# Editing a helical minibinder against a pilus assembly protein

The target was a pilus assembly protein from Nocardioides daphniae, possibly a single domain of the full protein. Its binding site ran along a long N-terminal helix, greasy at the start and more polar farther on, and took in a neighboring loop and the edge of a β-sheet.

Target sequence: MPLLMVMILLAVQFSMYHLGRQTASSAARETARVMRVTGDPAAARARGQVYIDQVGKGVLDAPEIVIRPLGTDRVQVEVTGKSLKVLPWVPAITQKVEAPVERFVEAS

The starting design was a 75-residue minibinder: SNDYDDDDNEIDDLIDDIKILLQIHAIVTALKEEVIKESKGGGSKETIFEISVATIFNIVLLSLIIEKIYKLLNN

In silico complex, binder last:
């Protein structure tokens, strides 16, 4: 029974978890960018979802994108999902990005 | 300009990385010890090679854990 195979699987698990976090963070930033420009949460979520489908397929499963206003001039974008689970206790991926809403200032 | 604030992610990411790396280290250590116990009567070259690589792998894991702890303390 090769100990090496187990070590490779564990290294792959950690790499996929890290990649999933990077993908979620990038999707959150893309969603925030569109939210800042358009002020339309549905368009922003759609754009973030397209990004995940293009870049994060197989790395970030069951992605959810949530946009929350923070006061009058900021938004929080939260992207959650699951990475490859070789280890049963690996936590779900959660990444949050806060951004100013420059369009909000112009719109109000 | 584009000012994205994700400082909370960085700390949480470091903590999660440390936890996962410690679990990986524990699993590899346990498997290495089991291989050592089963080879006590005479190890093959393949078994000795696997134990040596696992030891090196664990040293690399500890180095990564220390690096992440250092970043956490300096954050």
């Amino acid at each position: 029974m090769p100990l090496l195979m187990v070590m490779i699987l564990l290294a792959v698990q950690f790499s996929m978890y890290h990649l999933g976090r990077q993908t979620a963070s990038s999707a959150a930033r893309e969603t925030a960018r569109v939210m800042r420009v358009t002020g339309d949460p549905a368009a922003a979520r759609a754009r973030g979802q397209v990004y995940i489908d293009q870049v994060g397929k197989g790395v970030l499963d069951a992605p959810e994108i949530v946009i929350r206003p923070l006061g009058t001039d900021r938004v929080q974008v939260e992207v959650t999902g699951k990475s490859l689970k070789v280890l049963p206790w690996v936590p779900a991926i959660t990444q949050k990005v806060e951004a100013p809403v420059e369009r909000f200032v112009e719109a109000s | 300009s584009n000012d994205y604030d994700d400082d909370d992610n960085e700390i949480d990411d470091l903590i999660d990385d440390i936890k996962i790396l410690l679990q990986i280290h524990a699993i590899v250590t346990a498997l290495k010890e089991e291989v050592i116990k089963e080879s006590k009567g005479g190890g093959s070259k393949e078994t000795i090679f696997e134990i040596s690589v696992a030891t090196i792998f664990n040293i690399v894991l500890l180095s990564l854990i220390i690096e992440k702890i250092y970043k956490l303390l300096n954050n």

The binder's acidic N-terminal loop lay beside the target's sheet, its first helix followed the target's long helix, and its second helix met that helix near the tip. Every structure and outcome here was computed by a model, and none was measured. Each variant was compared with the parent sequence, meaning the best design up to that point.

## 1. I20M

The I20M variant was predicted to bind more tightly than the parent sequence. Ile20, on the binder's first helix, had rested against the target's Phe14 and Tyr17 and against Pro91 in the nearby loop. Methionine kept both aromatic partners and exchanged Pro91 for Trp89. Its unbranched, flexible side chain may have settled among these rings more easily than isoleucine, which branches close to the backbone. The edit was carried forward.

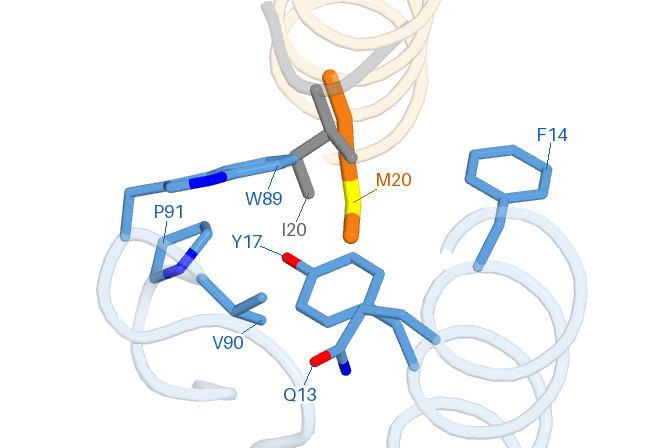
I20M, with the old side chain in gray, the new one in orange, and target residues including Phe14, Tyr17, Trp89 and Pro91 in blue. Here and below, any dashes link polar atoms that lie close in one sampled model; the text counts only contacts that most of the models share.

## 2. F57E

With F57E, the modelled complex seemed far more loosely bound. Phe57, on the binder's second helix, had covered the target's Met7, and with glutamate there the model could not place the binder reliably. A charged carboxylate is a poor partner for methionine, but the loss of the large ring might have been enough by itself. Phe57 stayed.

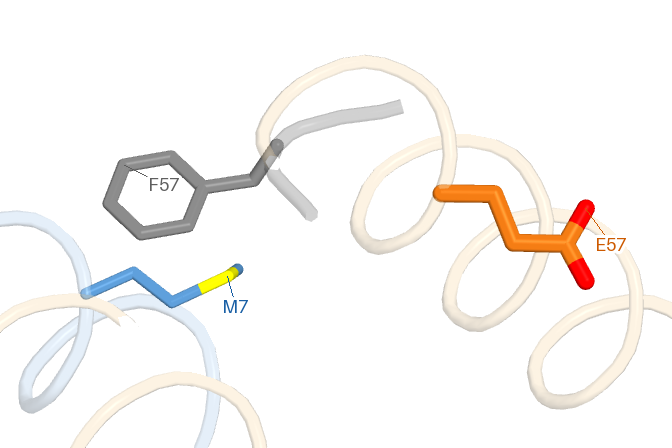
F57E laid onto the earlier design's pose, beside target Met7.

## 3. F57L

Variant F57L behaved in the prediction as a badly compromised binder. Leucine preserved the hydrophobic character of the side chain facing the target's Met7, yet no dependable binding mode emerged. Together with F57E, this suggested that the position needed the size or flat face of phenylalanine, since aromatic rings pair well with methionine sulfur. The edit was dropped.

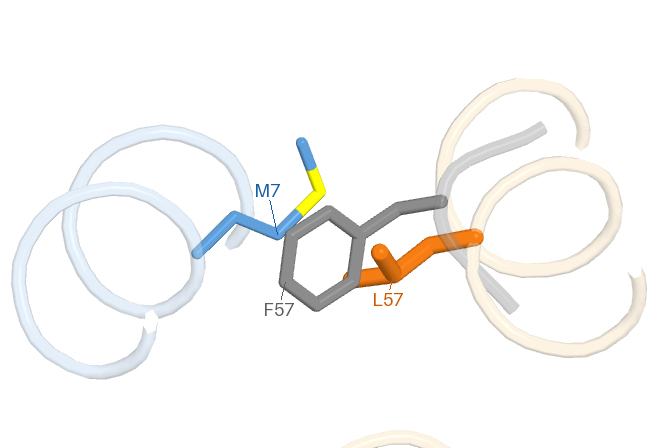
F57L next to target Met7.

## 4. N9F

For N9F, the computed verdict was a severely impaired binder. Asn9, early in the binder's first helix, had nestled against the target's Gln95 and Lys96 and hydrogen-bonded to the Lys96 backbone. With phenylalanine, the binder's placement became uncertain. An exposed strand offers backbone groups that need polar partners, and a bulky ring probably crowded this one while supplying no hydrogen bond. Asn9 was retained.

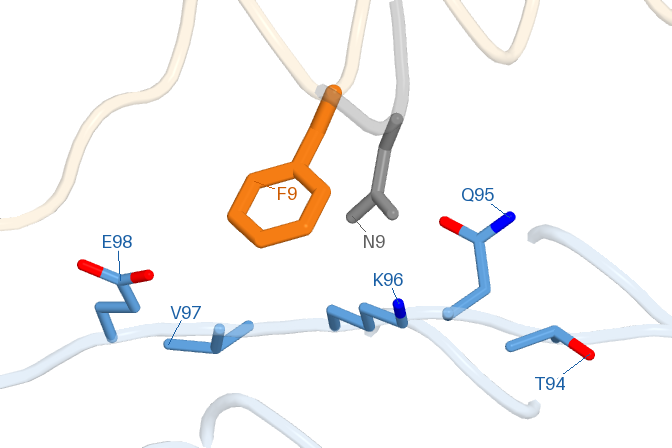
N9F beside the target strand from Thr94 to Glu98.

## 5. E50M

E50M gave a binder predicted to be looser than the parent sequence. Glu50, on the binder's second helix, had lain against the target's Met1, Leu3 and Leu4, whereas methionine only grazed Leu3. Those greasy neighbors might seem to invite a hydrophobic residue. However, the first turn of a helix also exposes backbone NH groups, and a carboxylate may have suited that setting better. The edit was not kept.

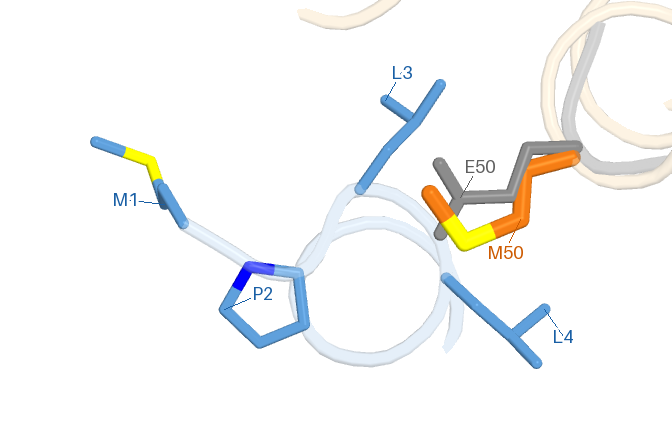
E50M near target Met1, Pro2, Leu3 and Leu4.

## 6. L21E

With L21E, the complex seemed much more weakly bound in the model. Leu21, on the binder's first helix, had leaned on the target's Phe14, and the glutamate variant found no convincing arrangement. Burying a charge against an aromatic face is costly, which plausibly outweighed any attraction to the target's Arg21 farther along the helix. The binder kept its leucine.

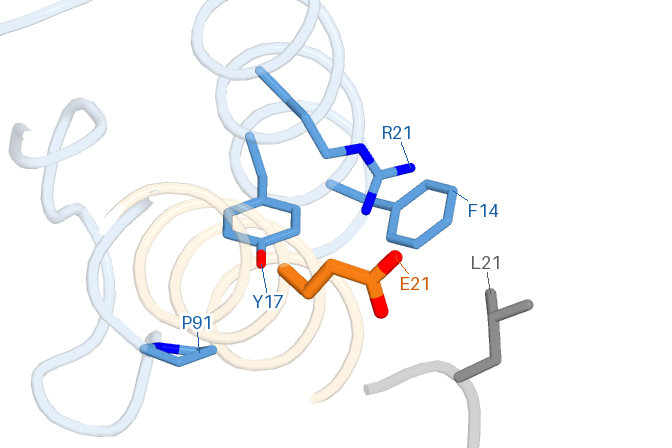
L21E laid onto the earlier design's pose, with target Phe14, Tyr17, Arg21 and Pro91.

## 7. D5E

Variant D5E behaved computationally as a binder about equivalent to the parent sequence. Asp5, in the binder's N-terminal loop, had formed a backbone-to-backbone hydrogen bond with the target's Glu98, despite their like charges. Glutamate kept both the bond and the awkward charge pairing, and added a salt bridge to the target's Arg74. That bridge brought no clear benefit, perhaps because exposed ion pairs compete with water. Asp5 remained.

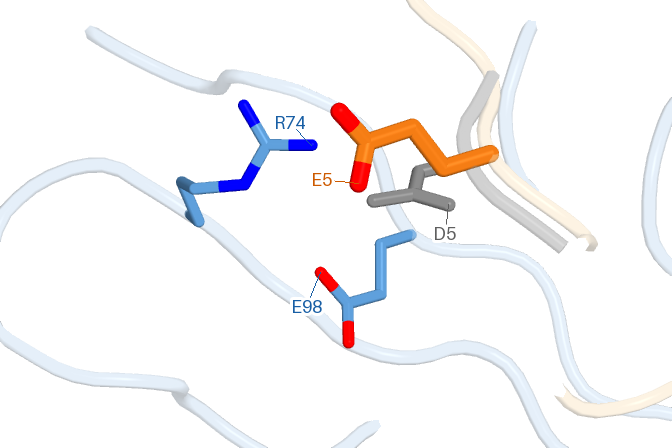
D5E with target Arg74 and Glu98.

## 8. E46D

The predicted verdict on E46D was an essentially equivalent binder. Glu46, on the binder's second helix, had touched the target's Met1, while the shorter aspartate made no lasting contact with the target. Chain ends are often mobile, so this peripheral contact probably contributed little. The parent sequence was left unchanged.

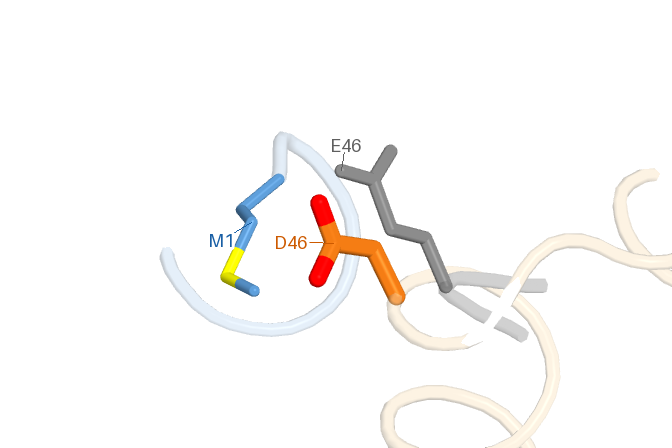
E46D near target Met1.

## 9. V53Y

The V53Y variant was expected to bind far more loosely than the parent sequence. Val53, on the binder's second helix, had fitted against the target's Leu4 and Met7. With tyrosine, the model could not settle on a complex. A small hydrophobic residue lets helices approach closely, and the much larger phenol ring probably had no room. The edit was discarded.

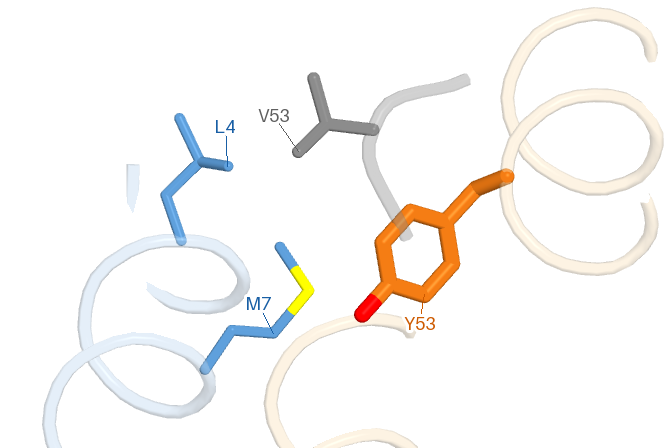
V53Y laid onto the earlier design's pose, beside target Leu4 and Met7.

## 10. E50G

With E50G, the predicted complex seemed more loosely bound. Where the binder's Glu50 had rested on the target's Met1, Leu3 and Leu4, glycine only brushed them. A new contact elsewhere, between binder Tyr4 and target Arg29, did not make up the difference. Glycine can destabilize a helix, but helix-friendly methionine had also fared worse here, which pointed to the glutamate side chain itself. Glu50 stayed.

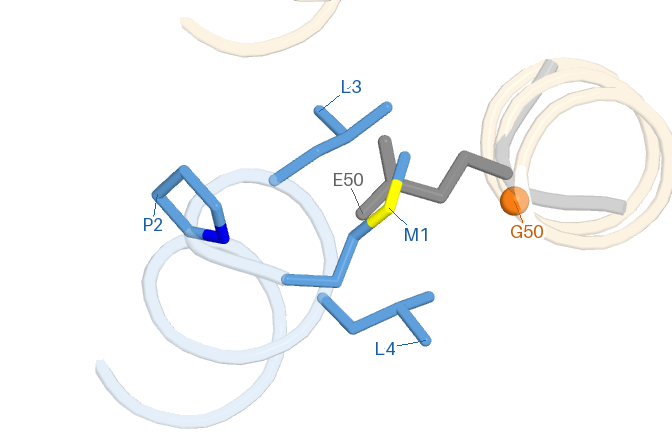
E50G near target Met1, Pro2, Leu3 and Leu4.

## 11. L31I

Variant L31I behaved as a heavily compromised binder in the model. Leu31, late in the binder's first helix, had sat against the target's Leu3 and Val6, and its replacement left the binding mode unresolved. Isoleucine has the same atoms as leucine but branches nearer the backbone, so shape, or its weaker preference for helices, was the likely problem. Leu31 was kept.

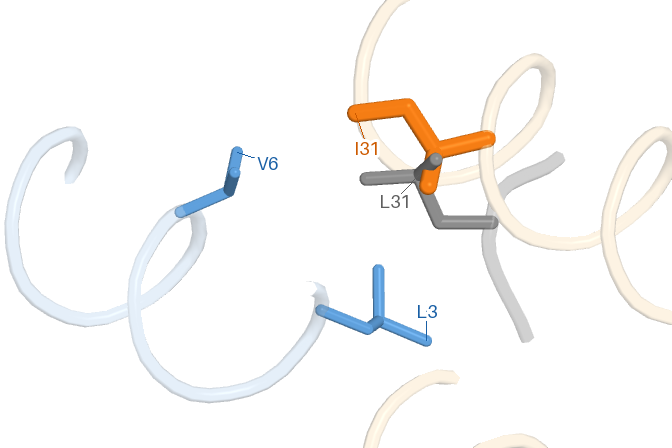
L31I with target Leu3 and Val6.

## 12. I24V

For I24V, the modelled verdict was a greatly impaired binder. Ile24, midway along the binder's first helix, had spanned the target's Leu10 and Phe14. Valine, shorter by one carbon, still met Leu10 but no longer reached Phe14. The edit may have opened a gap in the middle of the hydrophobic interface, and it was not carried forward.

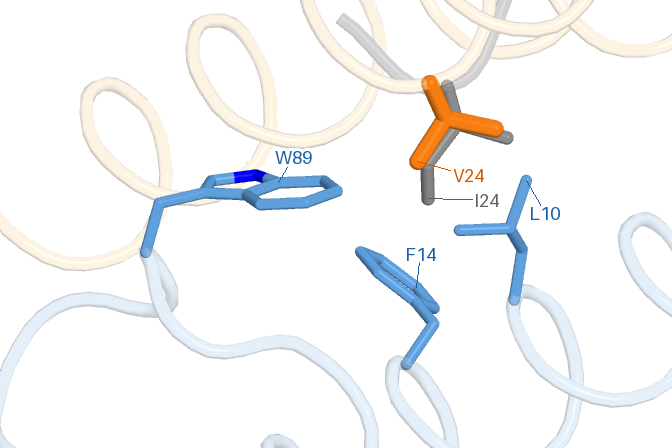
I24V with target Leu10, Phe14 and Trp89.

## 13. M20V

M20V produced a binder likely to be looser than the parent sequence, according to the model. The binder's Met20 had contacted the target's Phe14, Tyr17 and Trp89. Valine kept Phe14 and Trp89 and picked up Val90 and Pro91 in the loop, but lost Tyr17. Like the original isoleucine, it branches near the backbone and probably filled this space less well. Met20 remained.

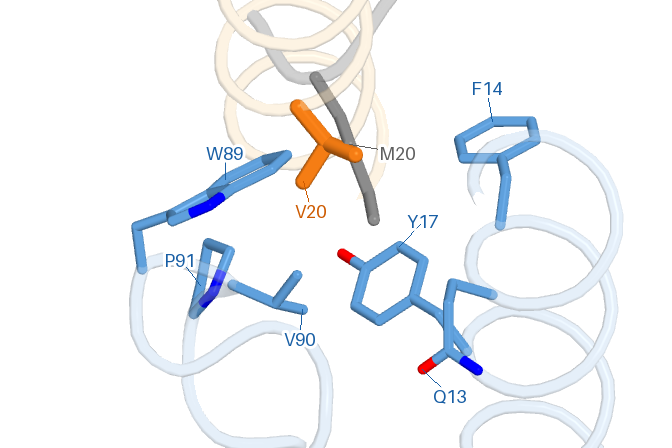
M20V among target Gln13, Phe14, Tyr17, Trp89, Val90 and Pro91.

## 14. M20F

With M20F, the computed complex seemed less tightly bound. Phenylalanine kept methionine's partners on the target, Phe14, Tyr17 and Trp89, and added Gln13 and Val90. Elsewhere, binder Glu50 gained a hydrogen bond to the backbone of target Met1. These additions did not explain the decline. Since isoleucine, valine and phenylalanine all trailed methionine, flexibility may have mattered more here than bulk. The edit was dropped.

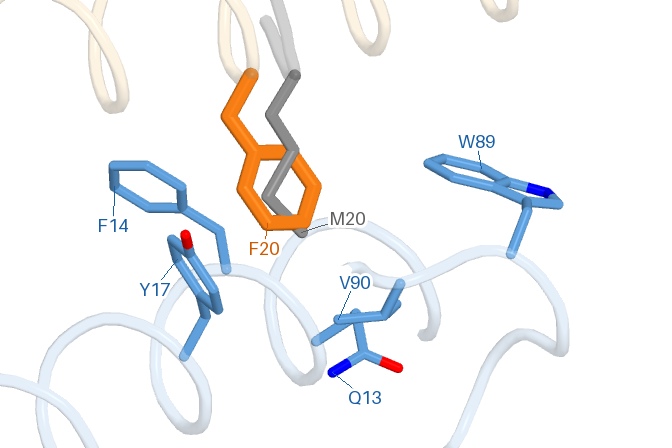
M20F among target Gln13, Phe14, Tyr17, Trp89 and Val90.

## 15. K32R

Variant K32R behaved as an improved binder in the prediction. Position 32, on the binder's first helix, only skimmed the target's Leu3 with either side chain. The differences appeared elsewhere: binder Gln23 gained a hydrogen bond to the backbone of target Trp89, and binder Ile24 reached target Leu87. Meanwhile, binder Met20 lost target Trp89, and binder Val53 lost target Met7. Arginine may have shifted the helices subtly, but its own contacts did not account for the gain. K32R joined I20M in the parent sequence.

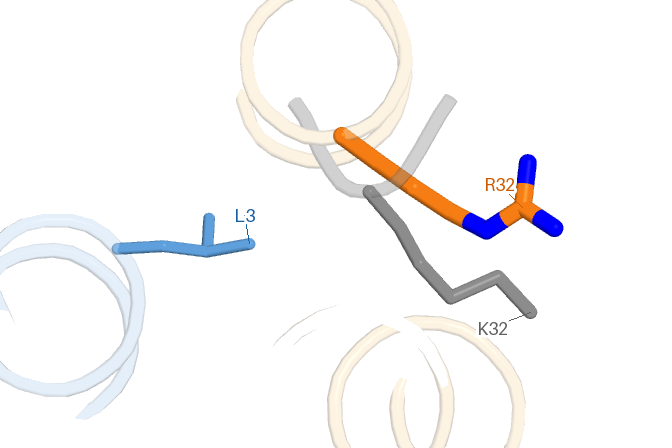
K32R near target Leu3.

## 16. I24M

The computed verdict on I24M was an improved binder. The binder's Ile24 had been touching the target's Leu10, Phe14 and Leu87, and methionine held the first two while releasing Leu87. Elsewhere, binder Val53 regained target Met7, and binder Asp17 lost its contact with target Phe14. Given the result with valine, this position seemed to need enough length to bridge Leu10 and Phe14, which methionine may have done with less strain than isoleucine. The edit was carried forward.

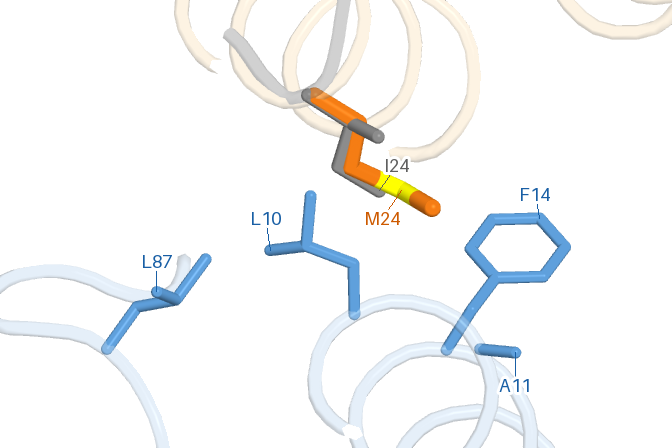
I24M with target Leu10, Ala11, Phe14 and Leu87.

## The resulting design

The best design combined I20M, K32R and I24M. It was predicted to bind far better than the starting design, with a confidently modelled interface.

Final sequence: SNDYDDDDNEIDDLIDDIKMLLQMHAIVTALREEVIKESKGGGSKETIFEISVATIFNIVLLSLIIEKIYKLLNN

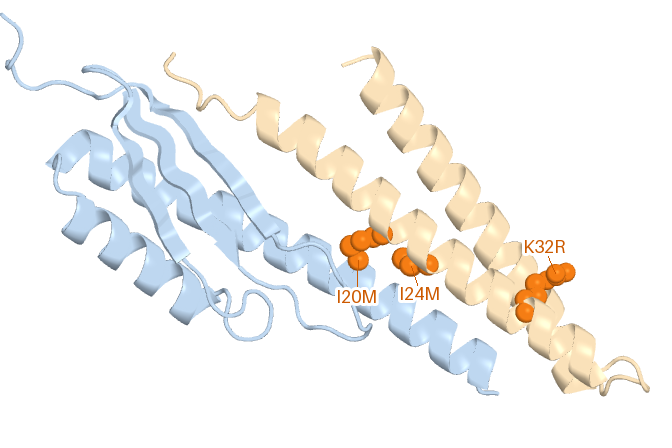
The whole final complex, with the target in pale blue, the binder in pale orange, and the side chains that differ from the start as orange spheres.

## What this target wants from a binder

The predictions favored a closely fitted hydrophobic stripe along the target's N-terminal helix. In its middle, flexible methionines did best, with binder Met20 against target Phe14, Tyr17 and Pro91, and binder Met24 across target Leu10 and Phe14. Binder Leu21 also covered Phe14. Toward the tip, the model favored the binder's Leu31 against target Leu3 and Val6, and its small Val53 and aromatic Phe57 against target Met7. Arginine was preferred to lysine at binder position 32, for unclear reasons.

Polar side chains were favored where the target exposed its backbone. In the final model, binder Asn9 hydrogen-bonded to the Lys96 backbone, and binder Glu50 to the backbones of Leu3 and Leu4. Binder Asp13 and Asp17 also formed salt bridges with target Arg21, though neither was tested by an edit. Binder positions 5 and 46 accepted either acidic residue.

The predictions argued against a negative charge at binder positions 21 and 57, large rings at 9, 20 and 53, smaller side chains at 20, 24 and 57, and replacing Glu50 with methionine or glycine. Even leucine to isoleucine at 31 was heavily penalized, so side-chain shape appeared to matter as much as hydrophobicity.